Minibinder replacements against an archaeal CdvA-like coiled-coil protein

The binder covers a helical surface of the target, a CdvA-like coiled-coil domain-containing protein from Archaea. Leucines, methionines and other nonpolar residues line this surface, with charged and polar side chains among them. The binder, a 66-residue miniprotein, meets it with two helices.

Target sequence: MHLTFHSVPSTMSELGIEKVVVELNGFRQRTAMIKEEMSKVSRALNERAQQLNDLVNKSLSQLRDQLGGTTLSGFLALQGRYQSGEMTDQDYNAQKDYYKGEMANMIRKLDESKKLMMIMAQLDSRPPGAAQMPPGQQRPQQSQQ

Starting binder sequence: DDELKLILKALKSFVRDFLKDDDDEDDKEFVRRLKRALAWLIRVEAKKTGDADSEDVREALRYLDE

Folding the sequences together gives this model.
Amino acid sequence: MHLTFHSVPSTMSELGIEKVVVELNGFRQRTAMIKEEMSKVSRALNERAQQLNDLVNKSLSQLRDQLGGTTLSGFLALQGRYQSGEMTDQDYNAQKDYYKGEMANMIRKLDESKKLMMIMAQLDSRPPGAAQMPPGQQRPQQSQQ
Amino acid sequence: DDELKLILKALKSFVRDFLKDDDDEDDKEFVRRLKRALAWLIRVEAKKTGDADSEDVREALRYLDE
């Protein structure tokens, strides 16, 4: 137990200096914590961007395989059967409508993949700083529905 | 590339038959959208594989951009 626990520093300058040093160290610690949290957010953003890129590439590969291996090959076979007289006009037109529906589905998925690639380009944090939105100027695109 | 040529041949056949005797604006718009979607896909894959200057890619895009 000490009678001096209420002791006042001998000068205001000494007390002020110690207080400023404590405050500066507190700011440094707070800044370091903020920088660490910003780093964690940046890493999470980059990991999500990579996941999106992988999903887009997988989707495009599947669409290419479906287009070449199922949809267009099936249409060529259908057209061959029709030209050989194996089908009525009604049956041929119904099957064409099926392939139109399949192609419409692929167009929609390609448009979604394109939008995702535009979003990923916005997330790359380019030095110009003002890359907020994909402008209509990147590429003339008329896939509007 | 042989796969690209086959896809383009099949697409030309589909478009010709689909628009045959048909001046429906919705069908013409569908074909335009299909061609644009395929052109975009071809450009993306050609850039990824480094084949953007190949003759097969240029020929395909010439048809698709009509």

All structures and changes in binding described here come from computation, not experiment. Each trial alters the reference, meaning the best design so far, and is compared with it. Replacements are always in the binder.

Trial 1. D1Q removes the negative charge from the binder's first residue, which lies in a loop and has no steady contact with the target. Predicted binding is about the same, and the starting design remains the reference. Glutamine finds no lasting partner either.

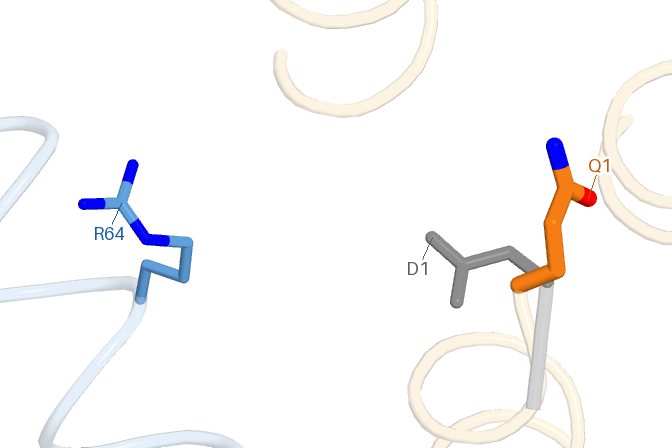
D1Q near target R64, with the old side chain in gray, the new one in orange and the target's residues in blue. Each close-up shows one of several predicted models, with close polar atoms joined by dashes; the text goes by what most predictions agree on, which may be fewer bonds.

Trial 2. E3Q, A37F and W40F come together. In helix 1, E3 forms a salt bridge with target R64. In helix 2, A37 rests against target I107 and L110, and W40 spans target L60, L110, S113, K114 and M117. The variant is predicted to bind worse. It takes a different pose in which none of the new residues holds a steady contact, and their separate effects are unknown.

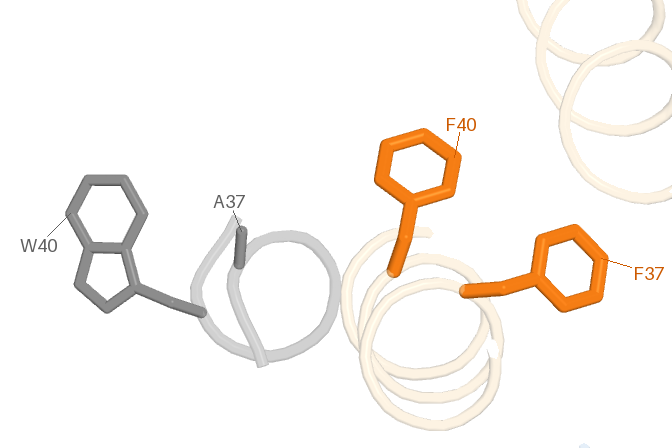
W40F and A37F, with the old binder laid onto the new pose and no target residue near enough to draw.

Trial 3. A37M puts a long, flexible side chain where alanine meets target I107 and L110. Predicted binding is worse. M37 reaches target L110 and D111, but binder I7, L34 and W40 lose their contacts with target L72, M103 and L110, respectively. The extra length may hold the surfaces apart.

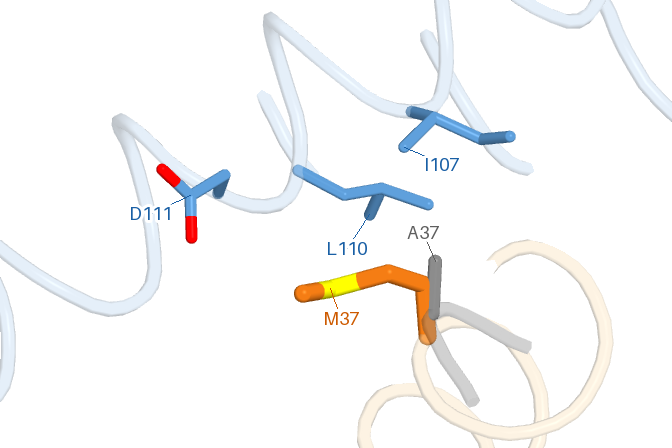
A37M with target I107, L110 and D111.

Trial 4. F30M replaces a helix 2 ring that lies against target K100, M103, A104 and I107. The design is predicted to bind far worse, and no reliable pose emerges. Methionine is also nonpolar, but probably cannot stand in for a broad, rigid ring.

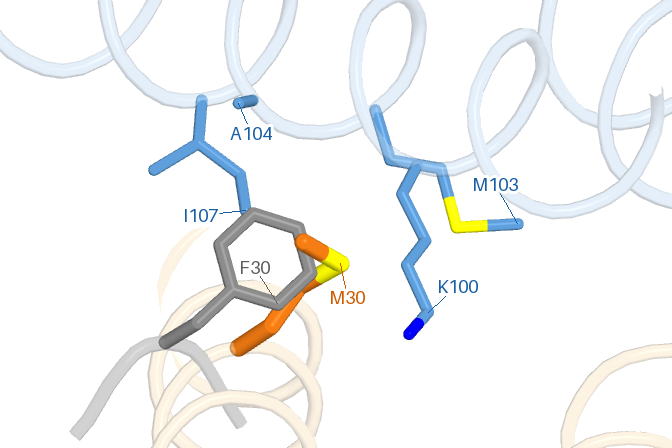
F30M with target K100, M103, A104 and I107.

Trial 5. L34F enlarges a helix 2 residue that touches target M103 and I107. This variant is expected to bind worse. The ring keeps both partners and adds target L67 and M106, while binder I7 loses target L72. Added bulk here may disturb the fit of the other helix.

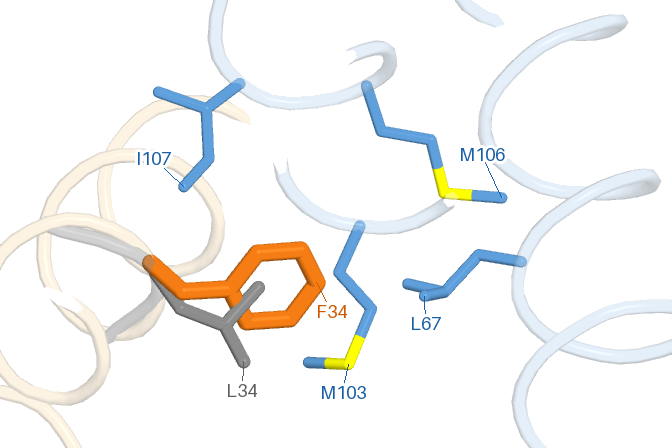
L34F with target L67, M103, M106 and I107.

Trial 6. D1N swaps the terminal aspartate, which has no steady target partner, for its amide counterpart. The variant is predicted to bind better and becomes the reference. N1 has no steady partner either, so the contacts do not explain the gain. Charge removal alone seems insufficient, since glutamine made little difference.

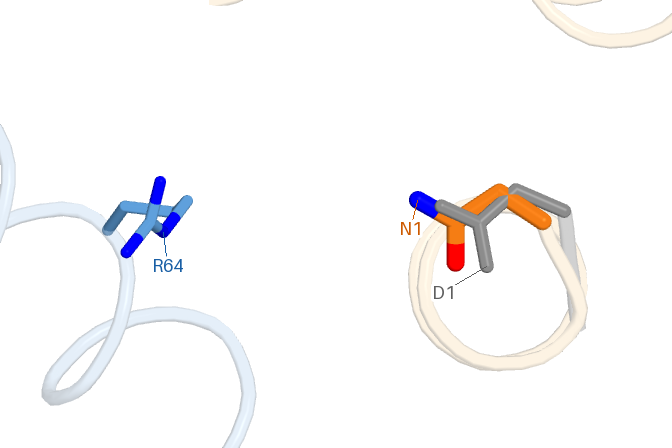
D1N near target R64.

Trial 7. A10V, F14W and R33M are combined. In helix 1, A10 touches target L72 and L76, and F14 touches target F75 and M103. In helix 2, R33 lies against target I107 and forms a salt bridge with target D111. Predicted binding is far worse, with no dependable pose. Crowding by the two larger residues or loss of the salt bridge could each contribute.

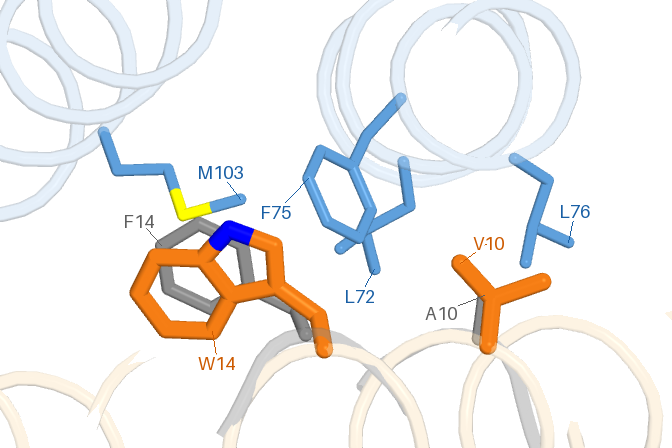
F14W and A10V, laid onto the earlier pose, with target L72, F75, L76 and M103.

Trial 8. F30L puts a branched aliphatic side chain in place of the ring facing target K100, M103, A104 and I107. The result is far worse predicted binding. Leucine keeps those partners, but the pose shifts. Binder F18 gains contacts with target F75 and K96, while binder S13 and D17 lose their hydrogen bonds to target Q79 and Y92. Together with F30M, this suggests that the ring helps set the binder's position.

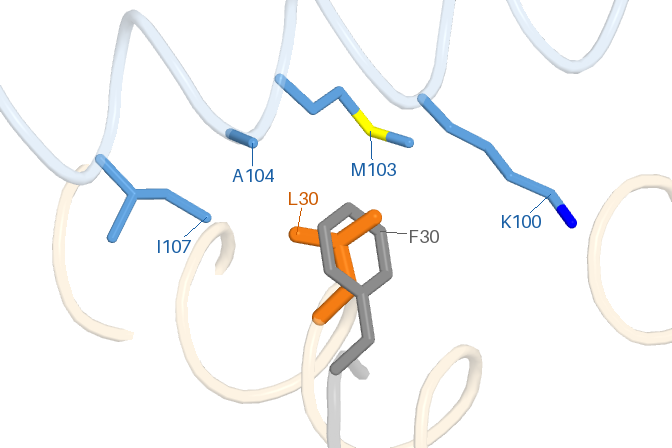
F30L with target K100, M103, A104 and I107.

Trial 9. A37W places the largest side chain where alanine touches target I107 and L110. The variant is predicted to bind worse. It adopts a different pose, with W37 against target L72, probably because the original site has no room for it.

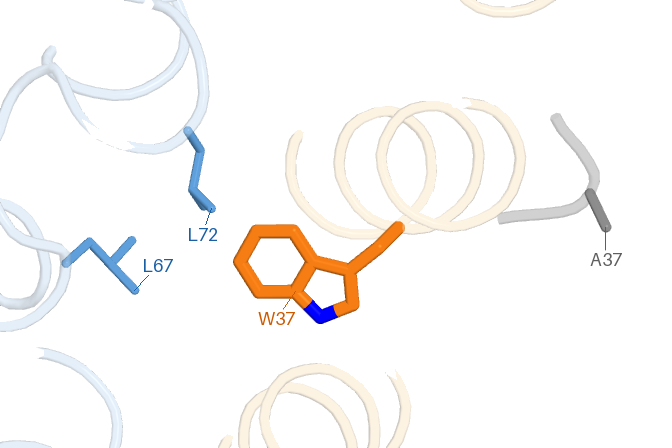
A37W with target L67 and L72, the old binder laid onto the new pose.

Trial 10. A10G removes the methyl group that contacts target L72 and L76. Predicted binding is better, and this design becomes the reference. Glycine only grazes the two leucines. Binder F14 gains target Y99, while binder K48 loses a hydrogen bond to target N57. Glycine usually costs helix stability, but here it may let helix 1 settle more favorably against the target.

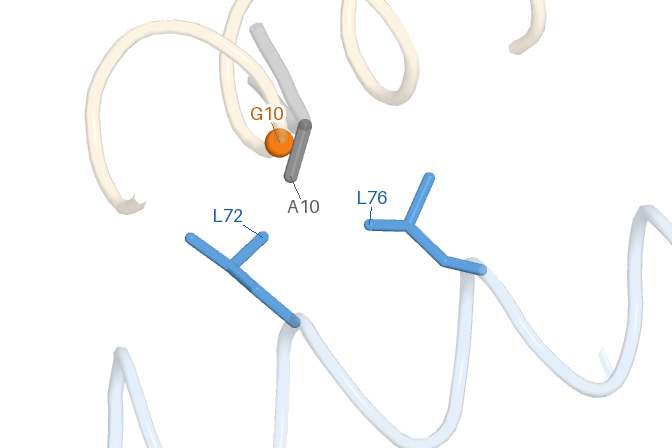
A10G with target L72 and L76.

Trial 11. E3M, I7M and L38N are made together. E3 pairs with target R64 but also sits near the like charge of target D65. I7, in helix 1, touches target L67, G68 and L72, and L38, in helix 2, touches target L67. The combination is predicted to bind far worse. The pose shifts, leaving M3 just brushing target G69 and M7 just brushing target L72, while N38 stays against L67. Binder A37 and W40 lose target L110 and S113, respectively. Poorer nonpolar packing around L67 is a plausible cause, but no single replacement can be blamed.

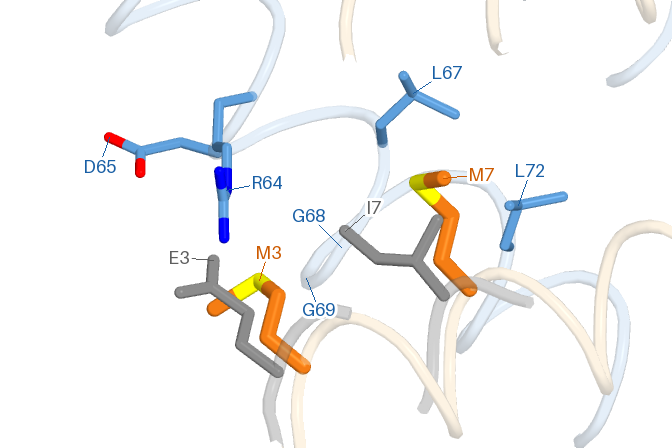
I7M and E3M with target R64, D65, L67, G68, G69 and L72.

Trial 12. L34K introduces a positive charge where leucine meets target M103 and I107. The design is expected to bind far worse, and its pose cannot be placed reliably. Burying a charge between nonpolar side chains is likely to be costly.

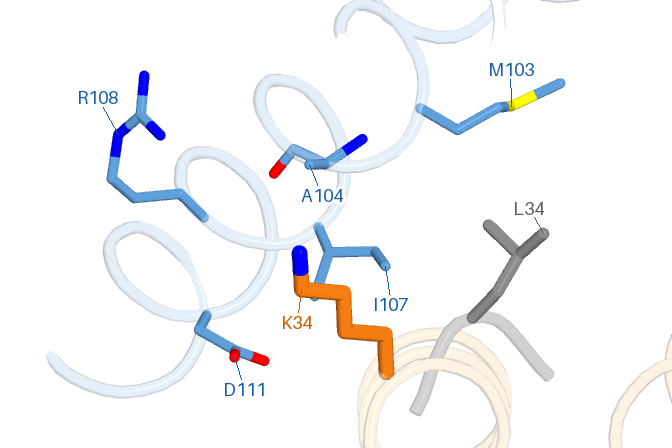
L34K, laid onto the earlier pose, with target M103, A104, I107, R108 and D111.

Trial 13. L41F enlarges the helix 2 residue against target L60 and L110. Predicted binding is essentially unchanged, so the reference stays. The ring keeps both leucines and adds target R64, while binder L38 loses target L67. The gain and loss may offset each other.

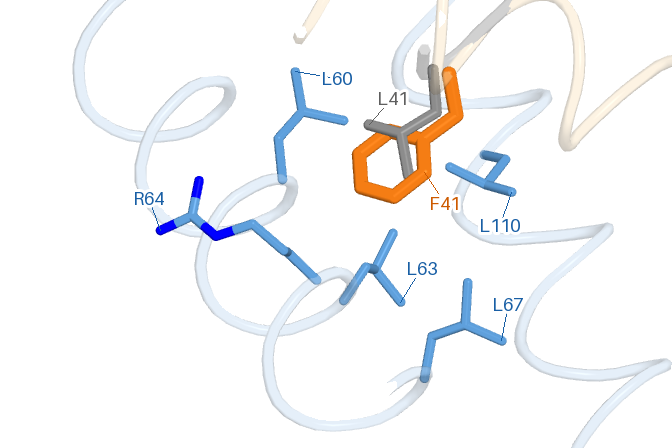
L41F with target L60, L63, R64, L67 and L110.

Trial 14. I7N puts a polar amide in place of the isoleucine covering target L67, G68 and L72. The variant is predicted to bind far worse. N7 retains G68 and L72 but not L67, and binder F14 and D17 lose their packing with target Y99 and Y92. Asparagine probably suits this nonpolar patch poorly, loosening helix 1 further along.

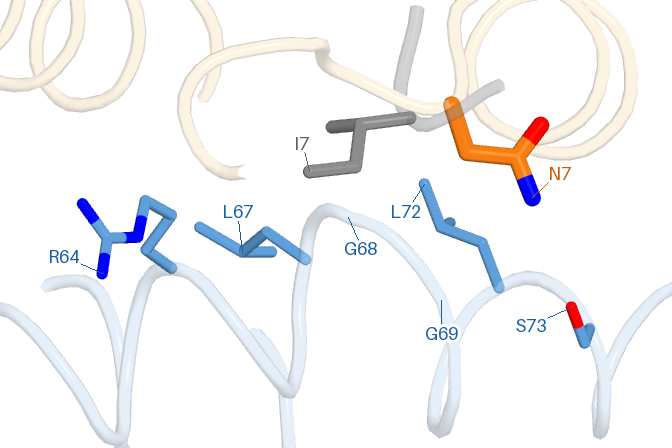
I7N with target R64, L67, G68, G69, L72 and S73.

Trial 15. A37V adds two methyl groups to the alanine beside target I107 and L110. Binding is predicted to be worse. V37 touches only L110, suggesting that even a modest increase in size spoils the fit.

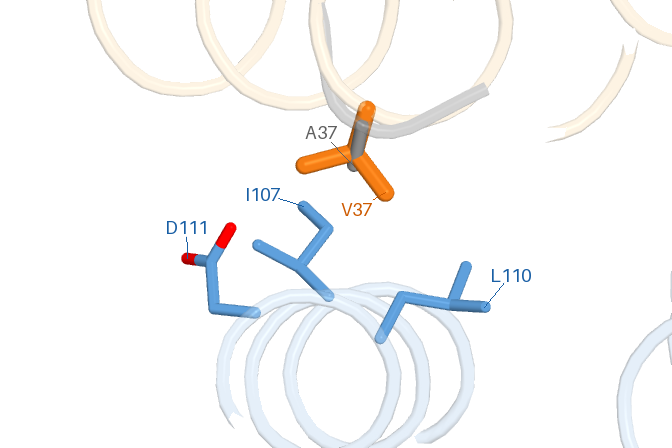
A37V with target I107, L110 and D111.

Trial 16. A37Y offers a hydroxyl-bearing ring to the same site, where alanine contacts target I107 and L110. Predicted binding is far worse, and no trustworthy pose is found. As with the other enlargements here, lack of space is the likely reason.

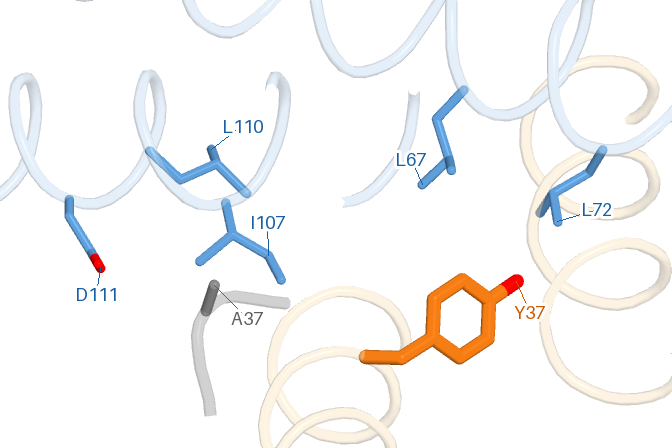
A37Y, laid onto the earlier pose, with target L67, L72, I107, L110 and D111.

Trial 17. R33F replaces an arginine that lies along target I107. The design is predicted to bind worse. The ring makes only glancing contact with I107. Arginine's flexible chain may follow this surface better, and its charge can pair with target D111, as seen in an earlier reference.

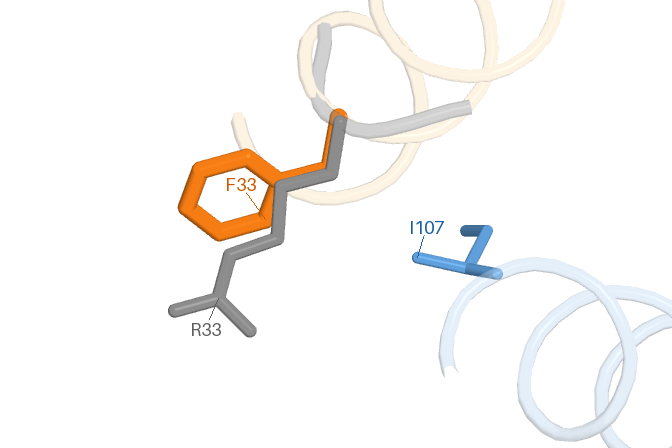
R33F with target I107.

Trial 18. E3M, S13A and E25P are combined. E3 pairs with target R64 close to target D65, S13 in helix 1 hydrogen-bonds to target Q79, and E25 in helix 2 has no steady target contact. The variant is predicted to bind better and becomes the reference. M3 lies across target R64, D65 and G68, A13 lightly touches target F75, L76 and Q79, and P25 remains without a partner. Binder L6 gains target G68, binder L41 gains target R64, and binder K48 hydrogen-bonds to target S61. Added packing and relief of repulsion from D65 may outweigh the lost polar bonds. No replacement earns the credit alone, and E3M also appeared in trial 11 with the opposite outcome.

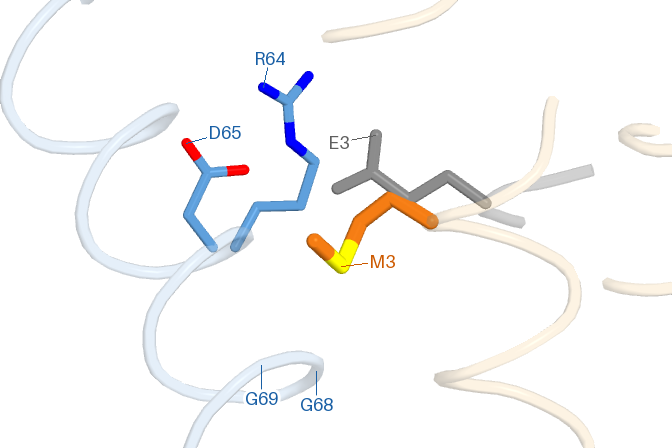
E3M with target R64, D65, G68 and G69.

Trial 19. G10S adds a small polar side chain where glycine skims target L72 and L76. Predicted binding is worse. S10 presses against L72 and binder D17 gains target Q79, but binder M3, L6 and F14 lose target D65, G68 and Y99, respectively. As the comparison with alanine suggested, even a small side chain here may displace helix 1.

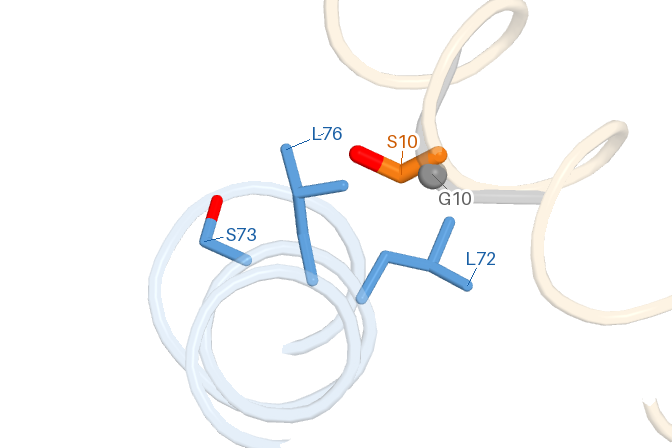
G10S with target L72, S73 and L76.

The best design is the one from trial 18, carrying D1N, E3M, A10G, S13A and E25P. It is predicted to bind far better than the starting design, and its interface is modelled with confidence.

Final binder sequence: NDMLKLILKGLKAFVRDFLKDDDDPDDKEFVRRLKRALAWLIRVEAKKTGDADSEDVREALRYLDE

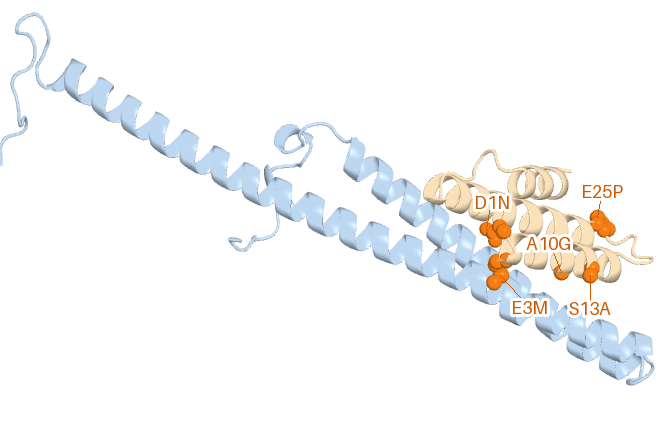
The whole final complex, with the target in pale blue, the binder in pale orange and the side chains that differ from the start as orange spheres.

Against this target, the predictions favor closely fitted nonpolar side chains on both binder helices. Helix 1 does best with isoleucine at 7 against target L67, G68 and L72, and glycine at 10 opposite target L72 and L76. Helix 2 does best with phenylalanine at 30 and leucine at 34 against target M103 and I107, the flexible R33 alongside, and alanine at 37 facing target L110. Position 41 accepts leucine or phenylalanine. Binder F14 and W40 make broad contacts, although neither is tested alone.

Polar links complete the modelled interface: binder D17 with target Y92 and K96, binder D27 with target K100, binder E45 with target R64, and binder K48 with target S61. N1 is favored for reasons the contacts do not reveal, and M3, A13 and P25 are supported only as a set. The predictions argue against adding a side chain at binder position 10, enlarging 34 or 37, giving up the ring at 30, and placing polar or charged groups at 7 or 34.